# A minibinder on the surface of phosphate propanoyltransferase

The surface this binder covers is a patchwork of loops, strands and helices, largely polar and charged, with scattered hydrophobic side chains. It belongs to phosphate propanoyltransferase from a Bacillota bacterium, and the sequence used may be just one domain of the protein.

Target sequence: MKVKIGVSNRHVHLSESDFKKLFNSDKTLEVVKELTQPGEFASNLKVTLKTGKSVIENVRVLGPLRSYTQVEISKTDAYKLGLNPPVRESGDVLNSEDITIIGDNEVTIPSCCILASRHIHATNEDIKKYNLDPTKKYSVRVLGEKGGIFDNVSVKVSDKYYFEMHIDTDDANAHLLENGSEGFIINE

Starting binder, 87 residues: MLLERLEAYDRRSARRVIRRLRRLARRYARLYRRTGDRRYLRAARRLRRAAYRVREYGLGDDLAVLILRDSGGDLYVNVQIYDYSGQ

In silico complex, binder last:
Amino acid sequence: MKVKIGVSNRHVHLSESDFKKLFNSDKTLEVVKELTQPGEFASNLKVTLKTGKSVIENVRVLGPLRSYTQVEISKTDAYKLGLNPPVRESGDVLNSEDITIIGDNEVTIPSCCILASRHIHATNEDIKKYNLDPTKKYSVRVLGEKGGIFDNVSVKVSDKYYFEMHIDTDDANAHLLENGSEGFIINE
Amino acid sequence: MLLERLEAYDRRSARRVIRRLRRLARRYARLYRRTGDRRYLRAARRLRRAAYRVREYGLGDDLAVLILRDSGGDLYVNVQIYDYSGQ
């Protein structure tokens, strides 16, 4: 069964509290581009990620604001920054890496930096249609000259989602994938 | 092997990426004319296609273009226009 693949670069989600710390009161999150997932957008704002080892500039802040702050980077980014973030699902930031974020102001935010797990967004209708179990991890085959199989693909469920698998830039580069590539879910 | 990574995050940087891709395509086209090696023809075409994709679909987006060479000496160009998951 076929699923479209979205490639996610490093990015930041901010809580309202952290947004107000990072940006002066004249700043608001404005939509630059709506994302494939309904209600999600790339904002006008970018930040710099900073550690004692190095910086990564021009990191997009996504909207809308959330109840938590989450910094998602690739393992390649983590090496550059000297971090060892755990692989986590969204919102699972406890005991993850701290990082300094620079907007208008510089703020060190504890326990916010993760490597994103591979996941499929699905509605309840998608779950029924494809006979998926959101408590299981799946394998997804990708084709092409450097094709392969991704294991440990979780399923996230909301009736607001668009059916799509998301991977980070390391996964995409390893298999020469791009946004809009197709994967094939291997269902037992 | 990765030869070059080009990044863009606004219209100006995307135009720089397009110019670089077009310049490289012209270089490989000249190499093809000089040598007859069809790997250079394929490289030139892939670079032109990548420049077209960035121009048509990527001017307002965060993106990267990866230029790779495989073990057989063929050039591959991967255009990644990001669609952040919002995870």

Every structure and binding effect described here is computed rather than measured. Each step changes the running best and is compared with it. At first the running best is the starting binder, which the model cannot place reliably on the target.

## The binder's tail and third strand

Step 1. What do Asp83Asn and Gly86Met, both in the binder's tail, do?

Result: Predicted binding is about the same, and neither change is kept. The variant does find a position on the target. Its Asn83 makes a backbone-to-backbone hydrogen bond with target Val7 and also bonds to target Thr36 and Glu164, while its Met86 only grazes the surface. These contacts bring no overall gain.

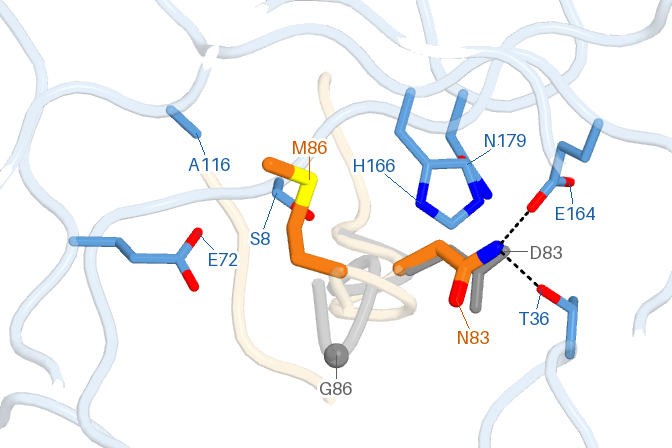
Asp83Asn and Gly86Met with target Thr36, Glu164 and His166, showing old side chains in gray, new ones in orange and target residues in blue. In every panel, a dashed line is a polar contact in that particular model; a bond that most other predictions lack is treated as absent in the text.

Step 2. How does the binder fare with Val79Leu and Ile81Phe in its third strand?

Result: The pair underperforms in silico and is dropped. Both side chains grow while staying hydrophobic. Neither design docks convincingly, so contacts cannot explain the loss.

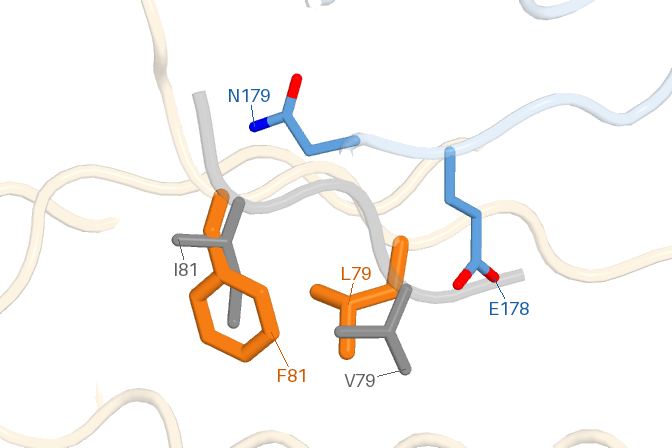
Val79Leu and Ile81Phe with target Glu178 and Asn179.

Step 3. What follows from Val79His in the third strand and Ser85Tyr in the tail?

Result: The calculation disfavors this variant, so the starting binder stays. Rings replace two smaller side chains, but the placement remains uncertain and neither change can be singled out.

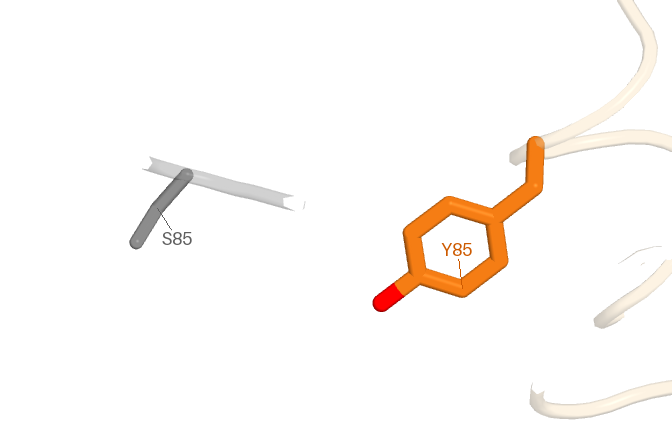
Ser85Tyr, with the old binder overlaid on the new pose and no target residue near enough to draw.

Step 4. What does Gly86Ser do in the tail?

Result: The model finds binding about as likely as before, and glycine stays. Binder Ser86 rests against target Gln37 and Glu40 and forms a backbone hydrogen bond with target His121. As in step 1, a tail that makes contacts is not enough to improve the prediction.

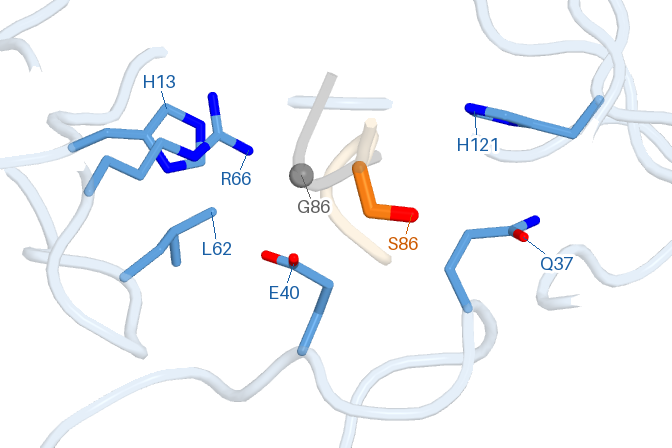
Gly86Ser with target Gln37, Glu40 and His121.

## The binder's strands and adjoining loops

Step 5. What happens with Glu7Lys in the first strand and Gly60Asp in the loop before the second?

Result: This variant is less likely to bind, by the model, and is set aside. One change reverses a charge, and the other adds a charge while restricting a flexible backbone. With no dependable placement before or after, the cause stays open.

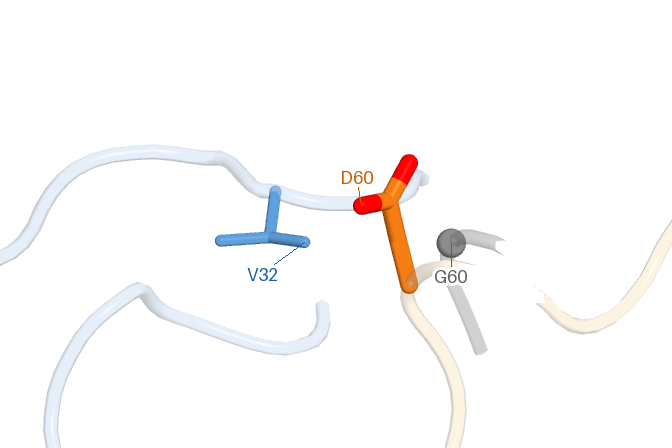
Gly60Asp with target Val32.

Step 6. What is the effect of Asp62Thr in that loop and Val79Thr in the third strand?

Result: The pair is expected to reduce affinity and is not kept. The loop loses a negative charge and the strand gains a hydroxyl, but there are again no trustworthy contacts to compare. Leucine, histidine and threonine at binder position 79 have each come with a second change, so none is tested alone.

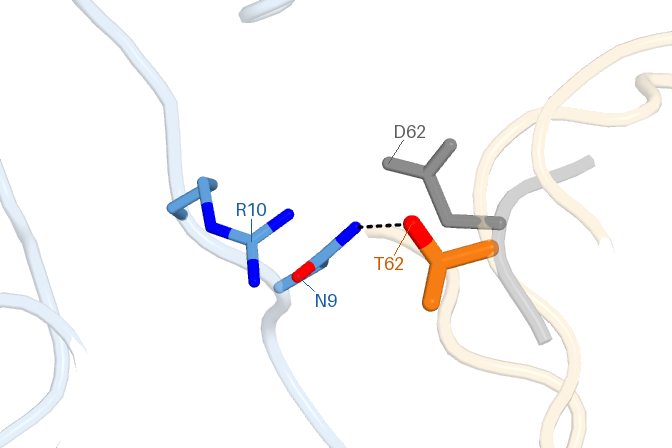
Asp62Thr with target Asn9 and Arg10, the old binder overlaid on the new pose.

Step 7. What does Leu66Ala do in the second strand?

Result: It is favored by the calculation and becomes the running best. The binder now settles into a defined position, with its Ala66 lightly brushing Asn173 on a target helix. So faint a contact is unlikely to supply much binding itself. More plausibly, removing the bulky leucine lets the neighboring binder residues reach the target.

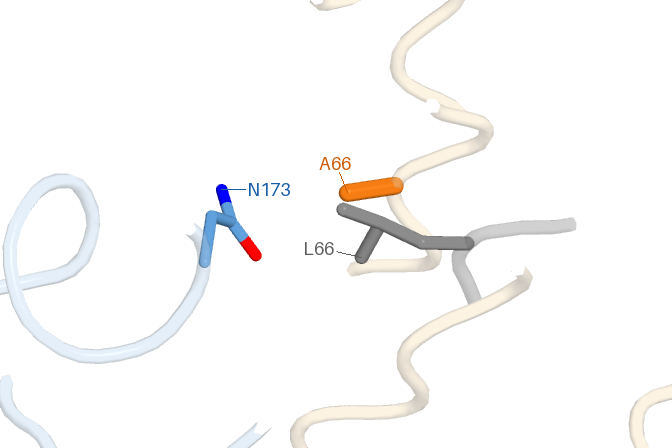
Leu66Ala with target Asn173.

Step 8. How do Tyr76Leu and Asn78Gln in the third strand affect the complex?

Result: Together they are predicted to destabilize it, and both are dropped. In the running best, binder Tyr76 hydrogen-bonds to target Glu145 and lies against target Leu176. Binder Asn78 also touches that leucine and bonds to target Asn173 and the backbone of target Leu177.

The variant loses its defined placement. Leucine lacks tyrosine's ring and hydroxyl, and glutamine holds its amide one carbon farther out, so either change could upset this patch.

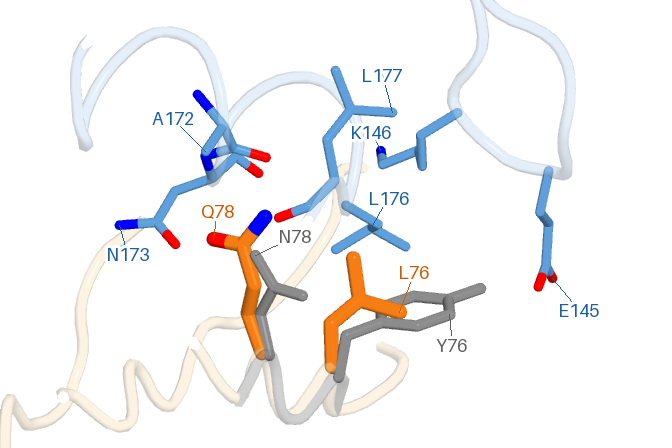
Tyr76Leu and Asn78Gln, laid onto the earlier design's pose, with target Glu145, Asn173, Leu176 and Leu177.

Step 9. What comes of Glu7Gln in the first strand?

Result: The variant underperforms in silico, and glutamate stays. Binder Glu7 forms a salt bridge with target Arg10, whereas with glutamine the model no longer places the binder reliably. The two side chains have nearly the same shape, which suggests that the negative charge is what matters.

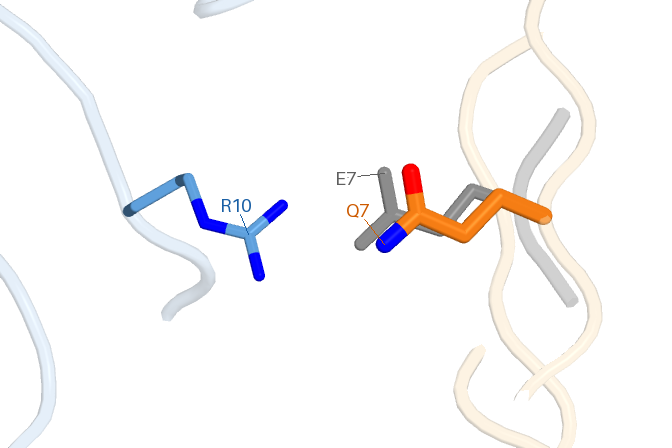
Glu7Gln with target Arg10.

Step 10. What does Ser85Glu do in the tail?

Result: Expected affinity is essentially unchanged, and serine stays. Binder Ser85 touches target Gly6 and His166 and hydrogen-bonds to that histidine and to the backbone of target Val7. The glutamate still touches the histidine and makes a backbone hydrogen bond with target Ser8, but it brings a negative charge close to target Glu72. Gains and losses may cancel.

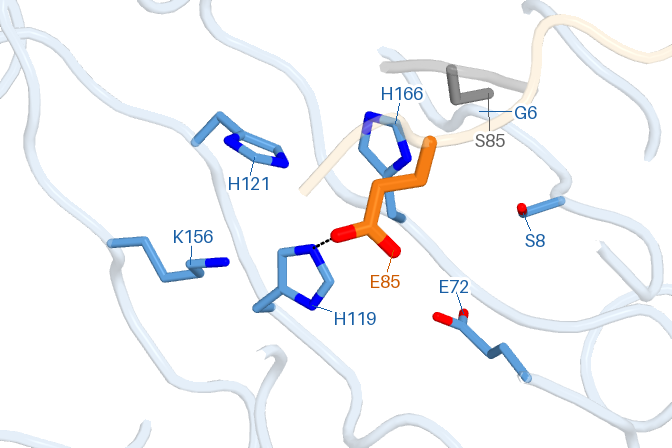
Ser85Glu with target Gly6, Ser8, Glu72 and His166.

## Around the target's Asn173 helix and nearby loops

Step 11. What follows from Ala64Gln in the second strand and Gln80Asn in the third?

Result: The pair is expected to enhance affinity greatly and becomes the running best. Binder Ala64 has no lasting contact, but Gln64 reaches target Thr169 and hydrogen-bonds to target Asn173. At binder position 80, glutamine's bond to that asparagine gives way to asparagine's bonds with the backbone of target Leu177 and Asn179, plus contact with target Val7 and Glu178.

Elsewhere, binder Arg5 exchanges a hydrogen bond with target Asn9 for a salt bridge with target Asp77 and contact with target Thr76. A longer side chain on one strand and a shorter one on the next may seat the sheet better, though the credit cannot be divided.

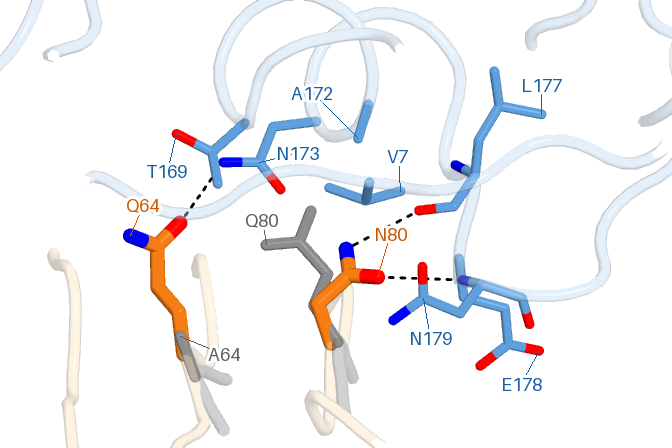
Ala64Gln and Gln80Asn with target Thr169, Asn173, Leu177 and Asn179.

Step 12. How does the binder fare with Asn78Trp in the third strand?

Result: It is far less likely to bind, by the model, and the change is discarded. Binder Asn78 now hydrogen-bonds to target Asn173 and to the backbone of target Ala172 and Leu177. With tryptophan, no reliable placement remains. The large ring probably neither fits the space nor replaces the amide's bonds.

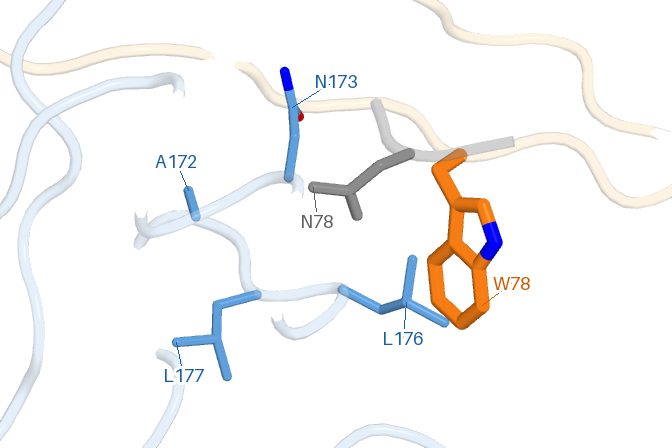
Asn78Trp with target Ala172, Asn173, Leu176 and Leu177.

Step 13. What happens with Gln64His in the second strand and Tyr76Phe in the third?

Result: The calculation strongly disfavors the pair, and the running best stands. Binder His64 keeps the hydrogen bond to target Asn173 but loses touch with target Thr169. Binder Phe76 still lies against target Glu145 and Leu176, but it has no hydroxyl to bond to the glutamate and no longer meets target Lys146.

Binder Asp70 also loses its salt bridge to that lysine. The missing hydroxyl may loosen this whole edge, but the histidine could contribute too.

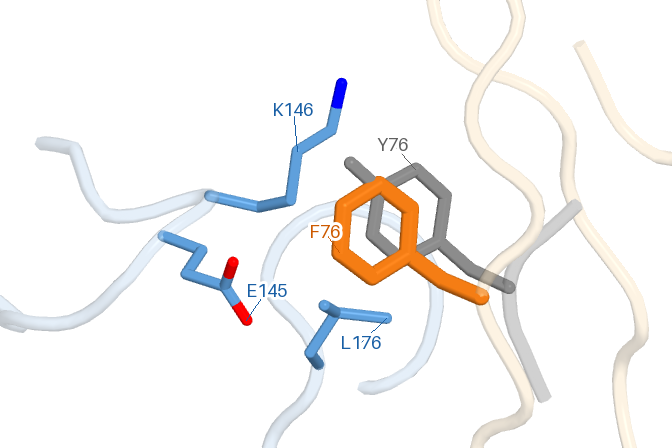
Tyr76Phe with target Glu145, Lys146 and Leu176.

Step 14. What does Asn78His do in the third strand?

Result: It is predicted to destabilize the complex severely, so asparagine stays. The bonds to target Ala172, Asn173 and Leu177 give way to an uncertain placement. Histidine can both donate and accept hydrogen bonds, so polarity alone seems insufficient. Taken with tryptophan, and less directly with glutamine, this points to a need for asparagine's particular size and geometry.

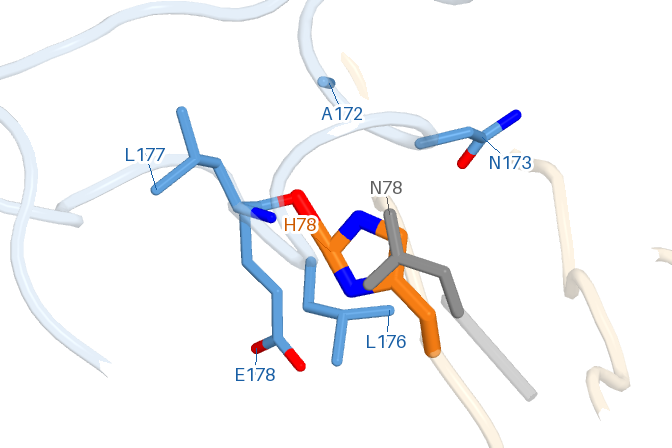
Asn78His with target Ala172, Asn173 and Leu177.

Step 15. What is the effect of Arg53Lys in the second helix and Tyr82Val at the start of the tail?

Result: The pair outperforms the running best in silico and replaces it. Binder Lys53 preserves arginine's salt bridge with target Glu178. Binder Tyr82 touches target Val7 and Asn9, whereas the smaller Val82 sits against target Ser8 and Asn9.

Elsewhere, binder Leu68 gains contact with target Asn173, and the backbone hydrogen bond of binder Tyr9 moves from target Lys46 to Arg60. Binder Asn80 loses its bonds to the target backbone, so these appear dispensable. A small reseating may explain the gain, but neither change is isolated.

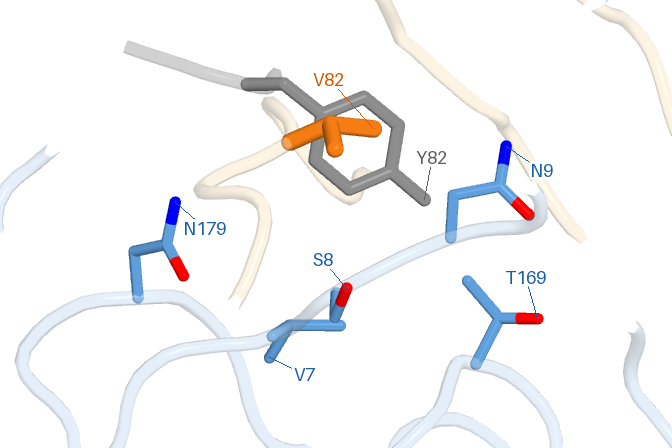
Tyr82Val with target Val7, Ser8 and Asn9.

## What this target wants from a binder

The overall best design carries Arg53Lys, Ala64Gln, Leu66Ala, Gln80Asn and Tyr82Val. The model places it confidently and finds it far more likely to bind than the starting binder.

Final binder: MLLERLEAYDRRSARRVIRRLRRLARRYARLYRRTGDRRYLRAARRLRRAAYKVREYGLGDDLQVAILRDSGGDLYVNVNIVDYSGQ

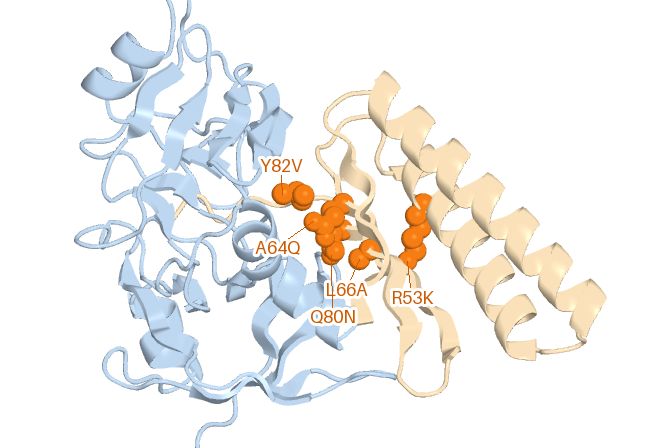
The whole final complex, with the target in pale blue, the binder in pale orange and the side chains that differ from the start as orange spheres.

The predictions favor a binder sheet that gathers around target Asn173. Single changes support a small alanine at binder position 66 and a compact asparagine at 78, where it also bonds to the target backbone. Paired changes support binder Gln64 and Asn80, both bonded to target Asn173 in the final model, and binder Tyr76, whose hydroxyl reaches target Glu145.

Around this patch, the predictions favor complementary charges, most clearly binder Glu7 facing target Arg10. Binder Arg5, Lys53, Asp61, Asp62 and Asp70 pair with target Asp77, Glu178, Lys33, Arg60 and Lys146, respectively, though none of these is tested alone.

The binder's tail extends the interface, with its compact Val82 against the target's Ser8–Asn9 loop and its untested Tyr84 among residues that include target Leu35 and Leu62. Binder positions 85 and 86 each accept a substitution with little predicted effect.

The calculations argue against leucine at binder position 66, rings at 78 and loss of the negative charge at 7. Less certainly, they also argue against giving up the tyrosine hydroxyl at 76.